The target is a predicted nuclease of the RNase H fold, HicB family, from Succinivibrio dextrinosolvens, possibly just one domain of it. The starting design is a helical minibinder of 72 residues that lays its fourth helix across a strand and a helix of the target.

Target: MEKDNLLKYKNYIGSIEYNLKDKVLFGKFLFIDDLISYEGETLGDLEGNFKEAVDDYLQTCAEFGKKPQKSYRGSFNIRTTPLIHHRLSYYAKAKGVSLNRLITDIFNSYIENNQKNI

Starting design: DLYELIVKKGPSEARDEVMERLKEMKKEYSKEILLYMIQDLYERALKYFKDEEQIRKVNSLIRELRRLVRSR

Modelled complex:
């Protein structure tokens, strides 16, 4: 996803997509679990509808006493020991994958073992 | 039943009828009850519709219904 092709509002991020057969602009919230989508006939409509969808989501959460899910980009900092960093880097290279990919696989394994949903 | 209208006609085609029905229901039910009814409608529609385009139309319709209930 390219930086210039994203909508941003109140710390939520949304995609900009086009369906040629239906001649419609549409998008969805990115980096949250809920499937929240919007559409418009123009880019102006699309942006306006995205902002309304964000406000609607936040207001709905408030009305039902639910905490809004944050928009997680999937990037965060981890502070670990030099030994762990070295060993994980070694294993990633041995497997022919990036450090990020190896660590992501480890995270997925933990999540699968504890929740079964992602 | 608003759910039956949406399922039978689809969310796009049912829009005007659903909106008009909700306006009548505003005369009988509180804002809080209507918001719960809309949330139930939303959850049921998401279980029925699996196509991304239909889901987008459901999301749009539900936001319009919430706007109607939230407005004076």

The binder's R56 and K57 meet E39 on the target strand, while its R63, R66, R67 and R70 line up along the acidic target helix bearing E52, D56 and E63. From the binder's third helix, L35, Y36 and Q39 rest against the target's E63 and F64.

All structures and effects here are computed by structure prediction, and none is measured. Each variant is built on and compared with the reference, the best design up to that point. Replacements always refer to the binder.

## Variant 1: R70S

R70S: predicted binding deteriorates sharply versus the reference. The arginine forms salt bridges with the target's D56 and E63, hydrogen-bonds to its T60 and lies against its Q59. With serine, the model can no longer place the binder reliably, probably because a short, neutral side chain cannot bridge two carboxylates.

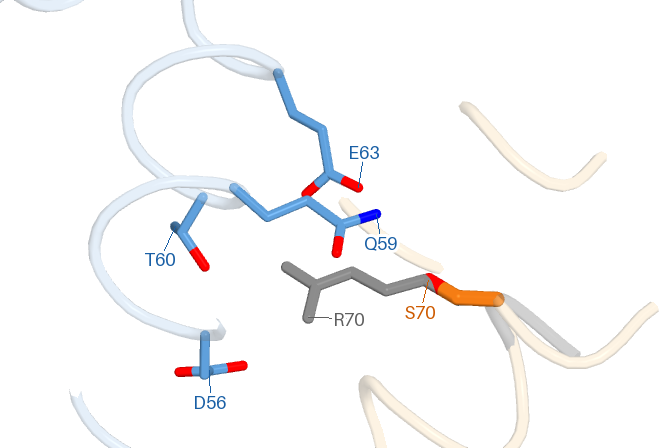
R70S overlaid on the reference pose near target D56, Q59, T60 and E63, with the old side chain gray, the new one orange and target residues blue. These views use one predicted model apiece and draw its polar contacts as dashes; only those that persist from model to model count as bonds in the text.

## Variant 2: L35F/R56K

Modelled affinity after L35F/R56K stands far below that of the reference, and the pose becomes uncertain. In the reference, binder L35 leans on target E63, while R56 lies over target F26 and S37 and pairs with E39. Phenylalanine adds bulk, and lysine lacks arginine's flat guanidinium group. Either could be responsible.

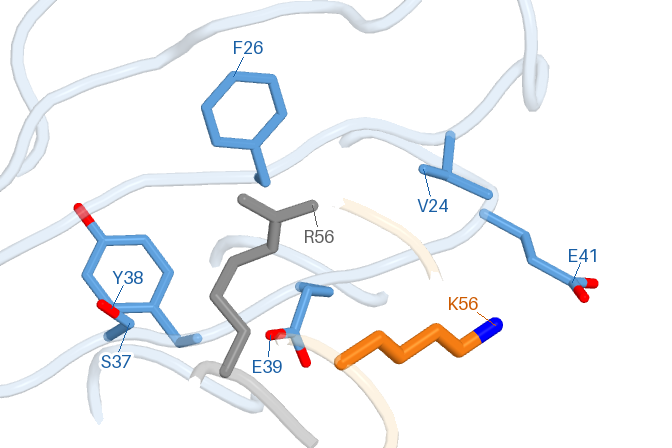
R56K with target V24, F26, S37, Y38, E39 and E41.

## Variant 3: R67G

For R67G, the model expects binding to fall. The salt bridge to target E52 disappears, and glycine offers no contact in return. Glycine also tends to loosen a helix, which may add to the cost.

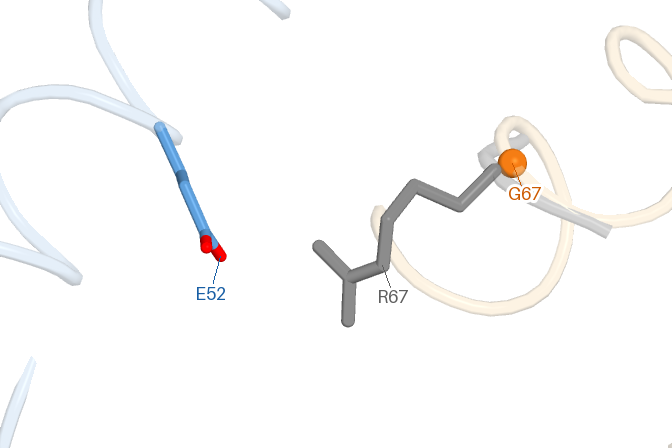
R67G beside target E52.

## Variant 4: R67K

Where R67K is made, predicted affinity is roughly preserved. Lysine only grazes target E52, where arginine makes a full salt bridge. Set against glycine, this suggests that a nearby positive charge, or simply a side chain that suits a helix, is enough. The reference keeps its arginine.

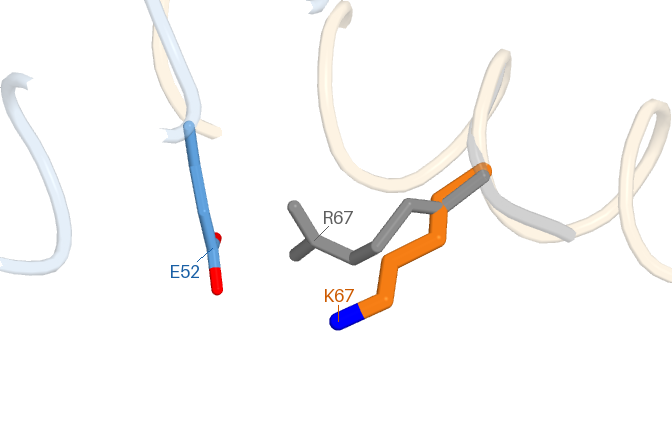
R67K beside target E52.

## Variant 5: K57E

With K57E in place, computed binding falls. The lysine lies against target E39 and pairs with its charge, whereas glutamate makes no lasting contact. Binder R56 also loses its packing against target S37. The likely cause is an attraction turned into a repulsion, which unsettles the neighbour too.

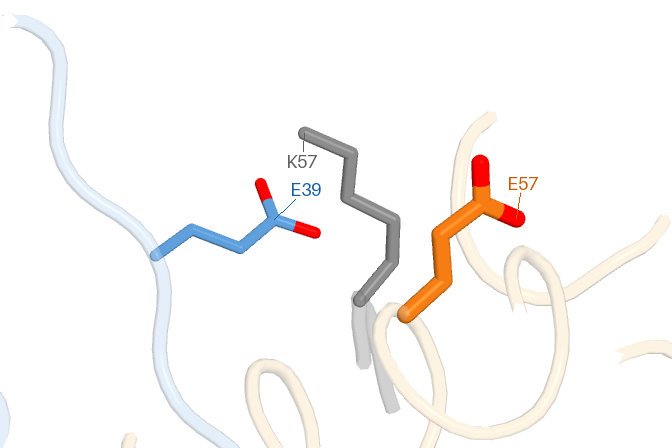
K57E beside target E39.

## Variant 6: R63K

Predicted affinity for the R63K variant goes down steeply, and no dependable pose emerges. The arginine hydrogen-bonds to the backbone of target S37 while resting on target A53 and D56, so it links strand and helix. Lysine keeps the charge, which suggests that arginine's reach and spread of hydrogen-bond donors are what count here.

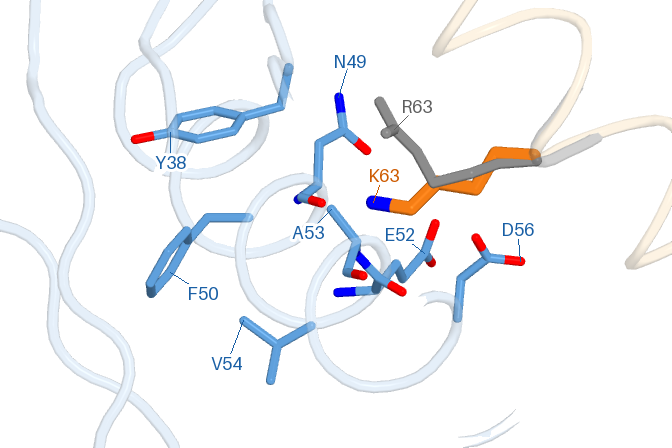
R63K overlaid on the reference pose, among target Y38, N49, F50, E52, A53, V54 and D56.

## Variant 7: L46M/S60A

L46M/S60A: predicted binding improves over the reference. Neither original residue holds a contact with the target. The flexible methionine now reaches target L35, while alanine stays out of contact, and binder N59 loses a hydrogen bond to target S37. The new hydrophobic contact may help, as may alanine's preference for helices, but the two cannot be separated. This variant becomes the reference.

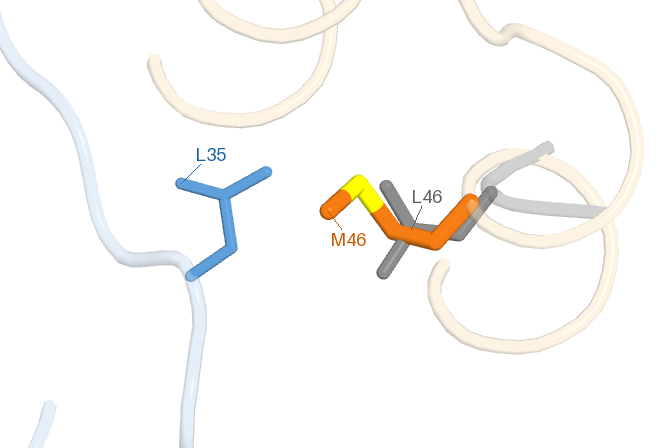
L46M beside target L35.

## Variant 8: R56K/K57N

Computed affinity after R56K/K57N stands far below that of the reference, with no trustworthy placement of the binder. Both original side chains pair with target E39, and R56 also covers target F26 and S37. The variant gives up one charge and the guanidinium. Both large losses involving R56K cast suspicion on it, though it never appears alone.

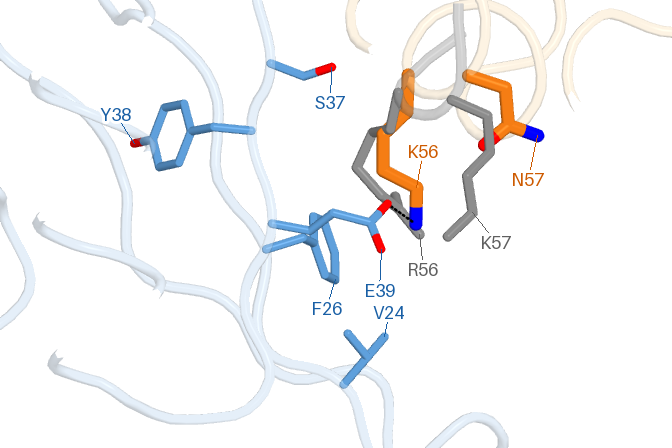
R56K/K57N with target V24, F26, S37, Y38 and E39.

## Variant 9: Y36E

For Y36E, the model expects binding to rise. Tyrosine and glutamate both sit against target F64, so the contacts do not explain the gain. Evidently an aromatic ring is not required at this spot on the binder's third helix. The replacement joins L46M/S60A in the new reference.

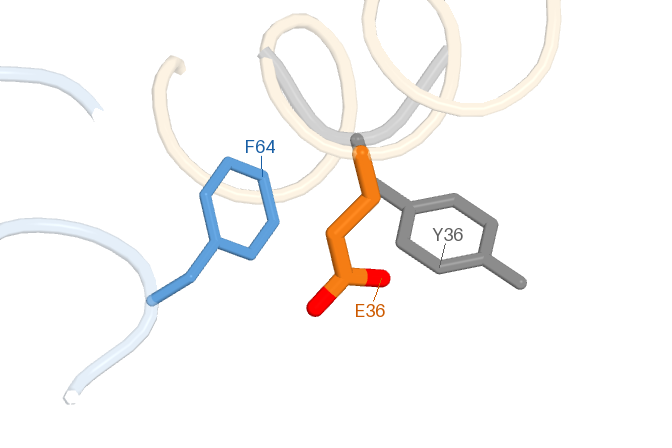
Y36E beside target F64.

## Variant 10: R67K

Where R67K is made on this updated background, modelled affinity is again about the same. The salt bridge with target E52 once more shrinks to a glancing contact, supporting the idea that exact pairing matters little here. The replacement is not carried forward.

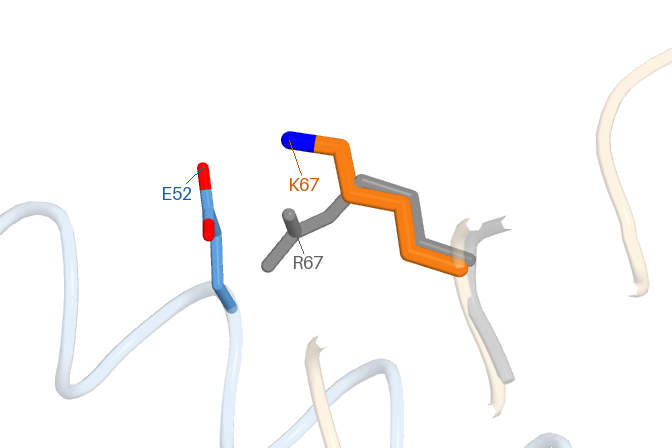
R67K next to target E52.

## Variant 11: I55Y/R70T

With I55Y/R70T in place, predicted binding falls heavily and the pose is no longer well defined. Tyrosine may crowd the spot where binder I55 meets target L35. Threonine gives up the charge and length with which R70 reaches target D56 and E63. The earlier serine result suggests that this could suffice, leaving the tyrosine's own effect unknown.

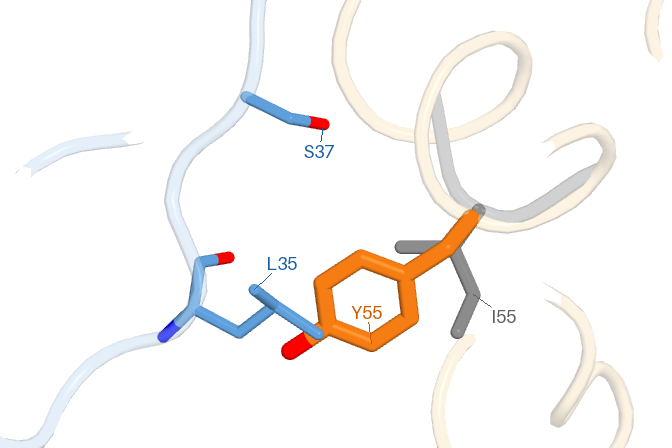
I55Y overlaid on the reference pose, near target L35 and S37.

## Variant 12: R63K/R67W

Predicted affinity for the R63K/R67W variant goes down markedly, and the model finds no convincing complex. The replacements remove the arginine that bonds to the target's S37 backbone and the one that pairs with its E52. Since R63K alone already causes a large loss, we learn little about the tryptophan.

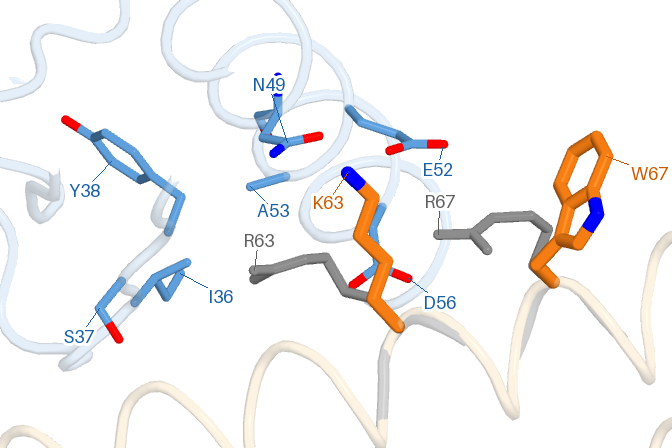
R63K/R67W overlaid on the reference pose, with target I36, S37, Y38, N49, E52, A53 and D56.

## Variant 13: R63L/R67Y

R63L/R67Y: modelled binding deteriorates severely versus the reference, again without a reliable pose. Leucine's side chain cannot donate a hydrogen bond to the target's S37 backbone, and tyrosine cannot form a salt bridge with its E52. The result fits a need for arginine at binder position 63, although both replacements may contribute.

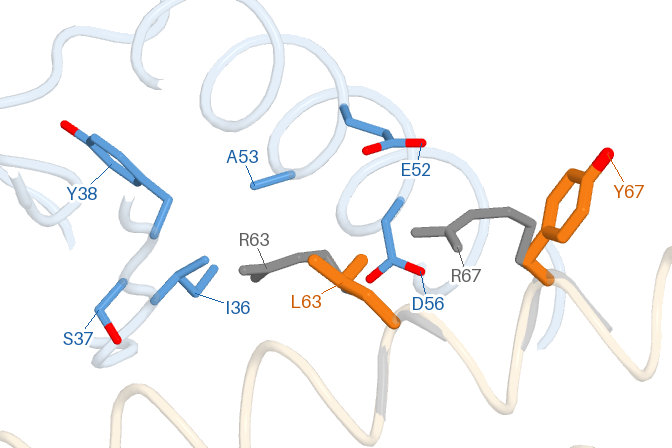
R63L/R67Y overlaid on the reference pose, with target I36, S37, Y38, E52, A53 and D56.

## Variant 14: N59Q

Predicted affinity after N59Q stands above that of the reference. Asparagine hydrogen-bonds only to the backbone of target S37. Glutamine bonds to the backbone of both L35 and S37 on the target, adds a further bond to S37 and packs against I36. One extra methylene seems to bring the amide within better reach of this stretch, outweighing the loss of binder M46's contact with target L35. This variant is now the reference.

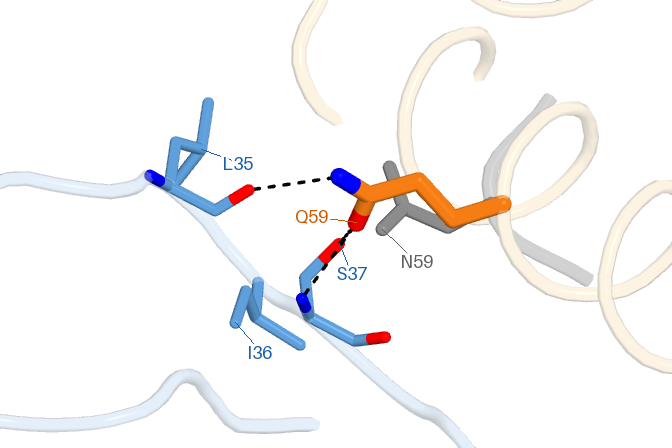
N59Q with target L35, I36 and S37.

## Variant 15: L68I

For L68I, the model expects binding to hold. Although the position is on the binder's fourth helix, neither leucine nor isoleucine engages the target, so moving the side chain's branch point has little to act on. Leucine stays.

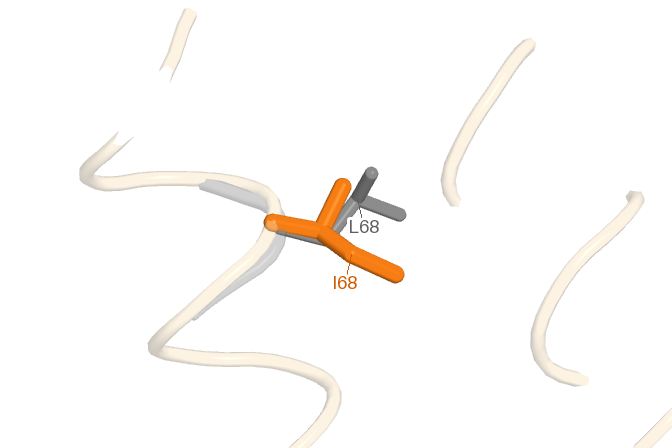
L68I, with no target residue close enough to be drawn.

## Variant 16: D16E/I55V

Where D16E/I55V is made, computed affinity is largely preserved. Position 16, on the binder's second helix, makes no steady target contact with either acid. Valine merely brushes target L35 and S37, where isoleucine packs against L35, so close packing there appears dispensable. Neither replacement is kept.

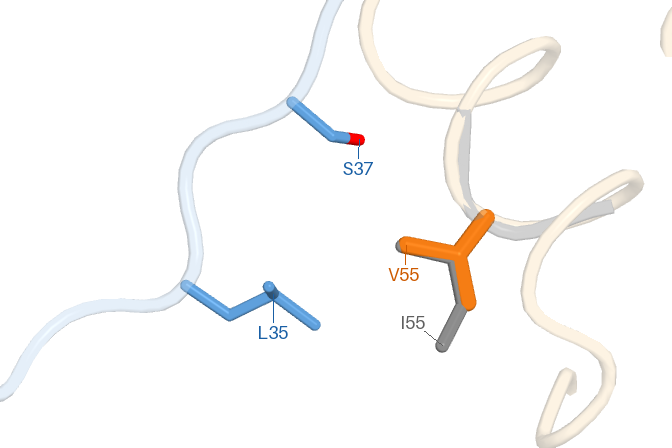
I55V with target L35 and S37.

## Variant 17: M19L

With M19L in place, predicted binding stays about level. This exchanges one hydrophobic side chain for another on the binder's second helix, and neither holds on to the target. The reference is unchanged.

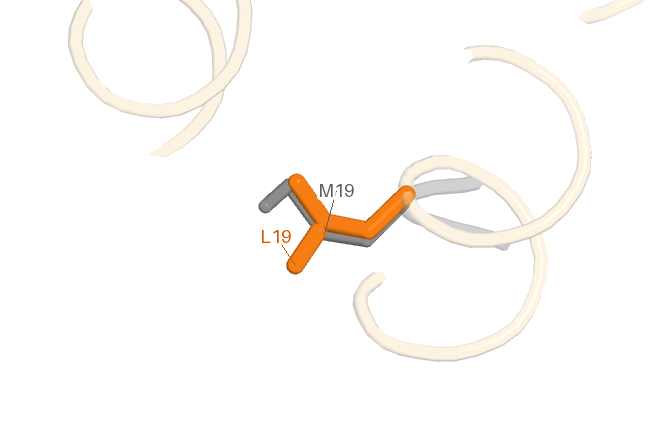
M19L, with no target residue near enough to show.

## Variant 18: D51E

Predicted affinity for the D51E variant stays much the same. The residue sits in the loop before the binder's fourth helix, and lengthening it keeps the charge without creating a target contact. Aspartate is retained.

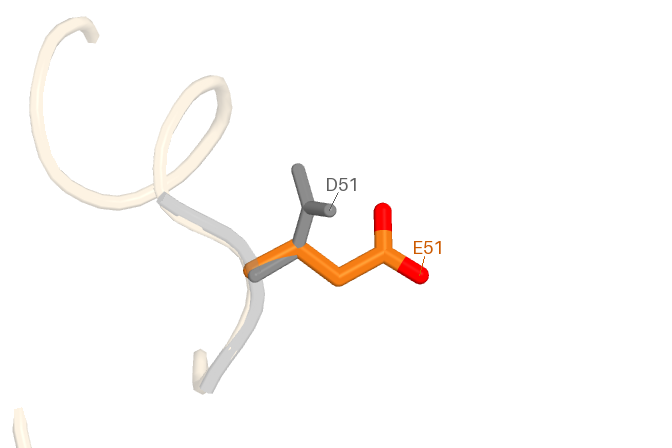
D51E, with no target residue within drawing range.

## Variant 19: A45L

A45L: modelled binding holds roughly steady versus the reference. Neither side chain at this position on the binder's third helix engages the target. Binder K57 stops packing against target E39, at no evident cost, but nothing is gained and the replacement is left out.

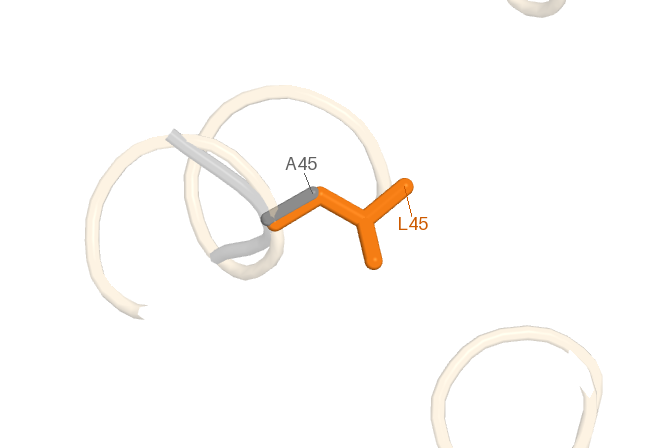
A45L, with no target residue close enough to appear.

## The resulting design

The best design is variant 14, which carries Y36E/L46M/N59Q/S60A. Its predicted binding is far better than that of the start, and its interface is modelled with confidence. All the original salt bridges remain. Of the four new residues, only Q59 holds steady target contacts in this complex, so the contacts tell only part of the story.

Final design: DLYELIVKKGPSEARDEVMERLKEMKKEYSKEILLEMIQDLYERAMKYFKDEEQIRKVQALIRELRRLVRSR

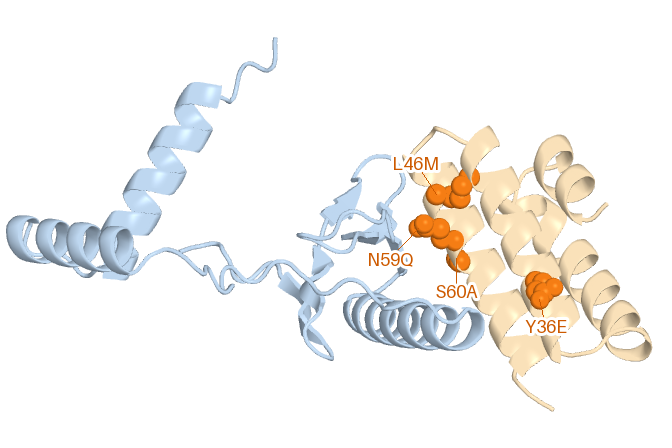
The whole final complex, with the target pale blue, the binder pale orange and side chains that differ from the start as orange spheres.

## What this target wants

The predictions favor a binder helix with a row of basic side chains facing the target's carboxylates. The clearest cases are arginine at binder position 63, linking the target's S37 backbone to its helix, and at 70, spanning target D56 and E63. Near target E39, they favor a positive charge at binder position 57 and probably arginine at 56, though the latter evidence comes only from paired replacements. Binder R66 also pairs with target D56, but is untested.

Glutamine is favored over asparagine at binder position 59, where it reaches the target backbone at L35 and S37. Position 67 accepts arginine or lysine, and 55 appears to accept isoleucine or valine. Glutamate at 36 and the M46/A60 pair are favored too, for less clear reasons.

The changes to avoid, by these predictions, are lysine at binder position 63, a short neutral residue at 70, an acid at 57 and glycine at 67. The modest substitutions tried away from the interface leave expected binding about where it was.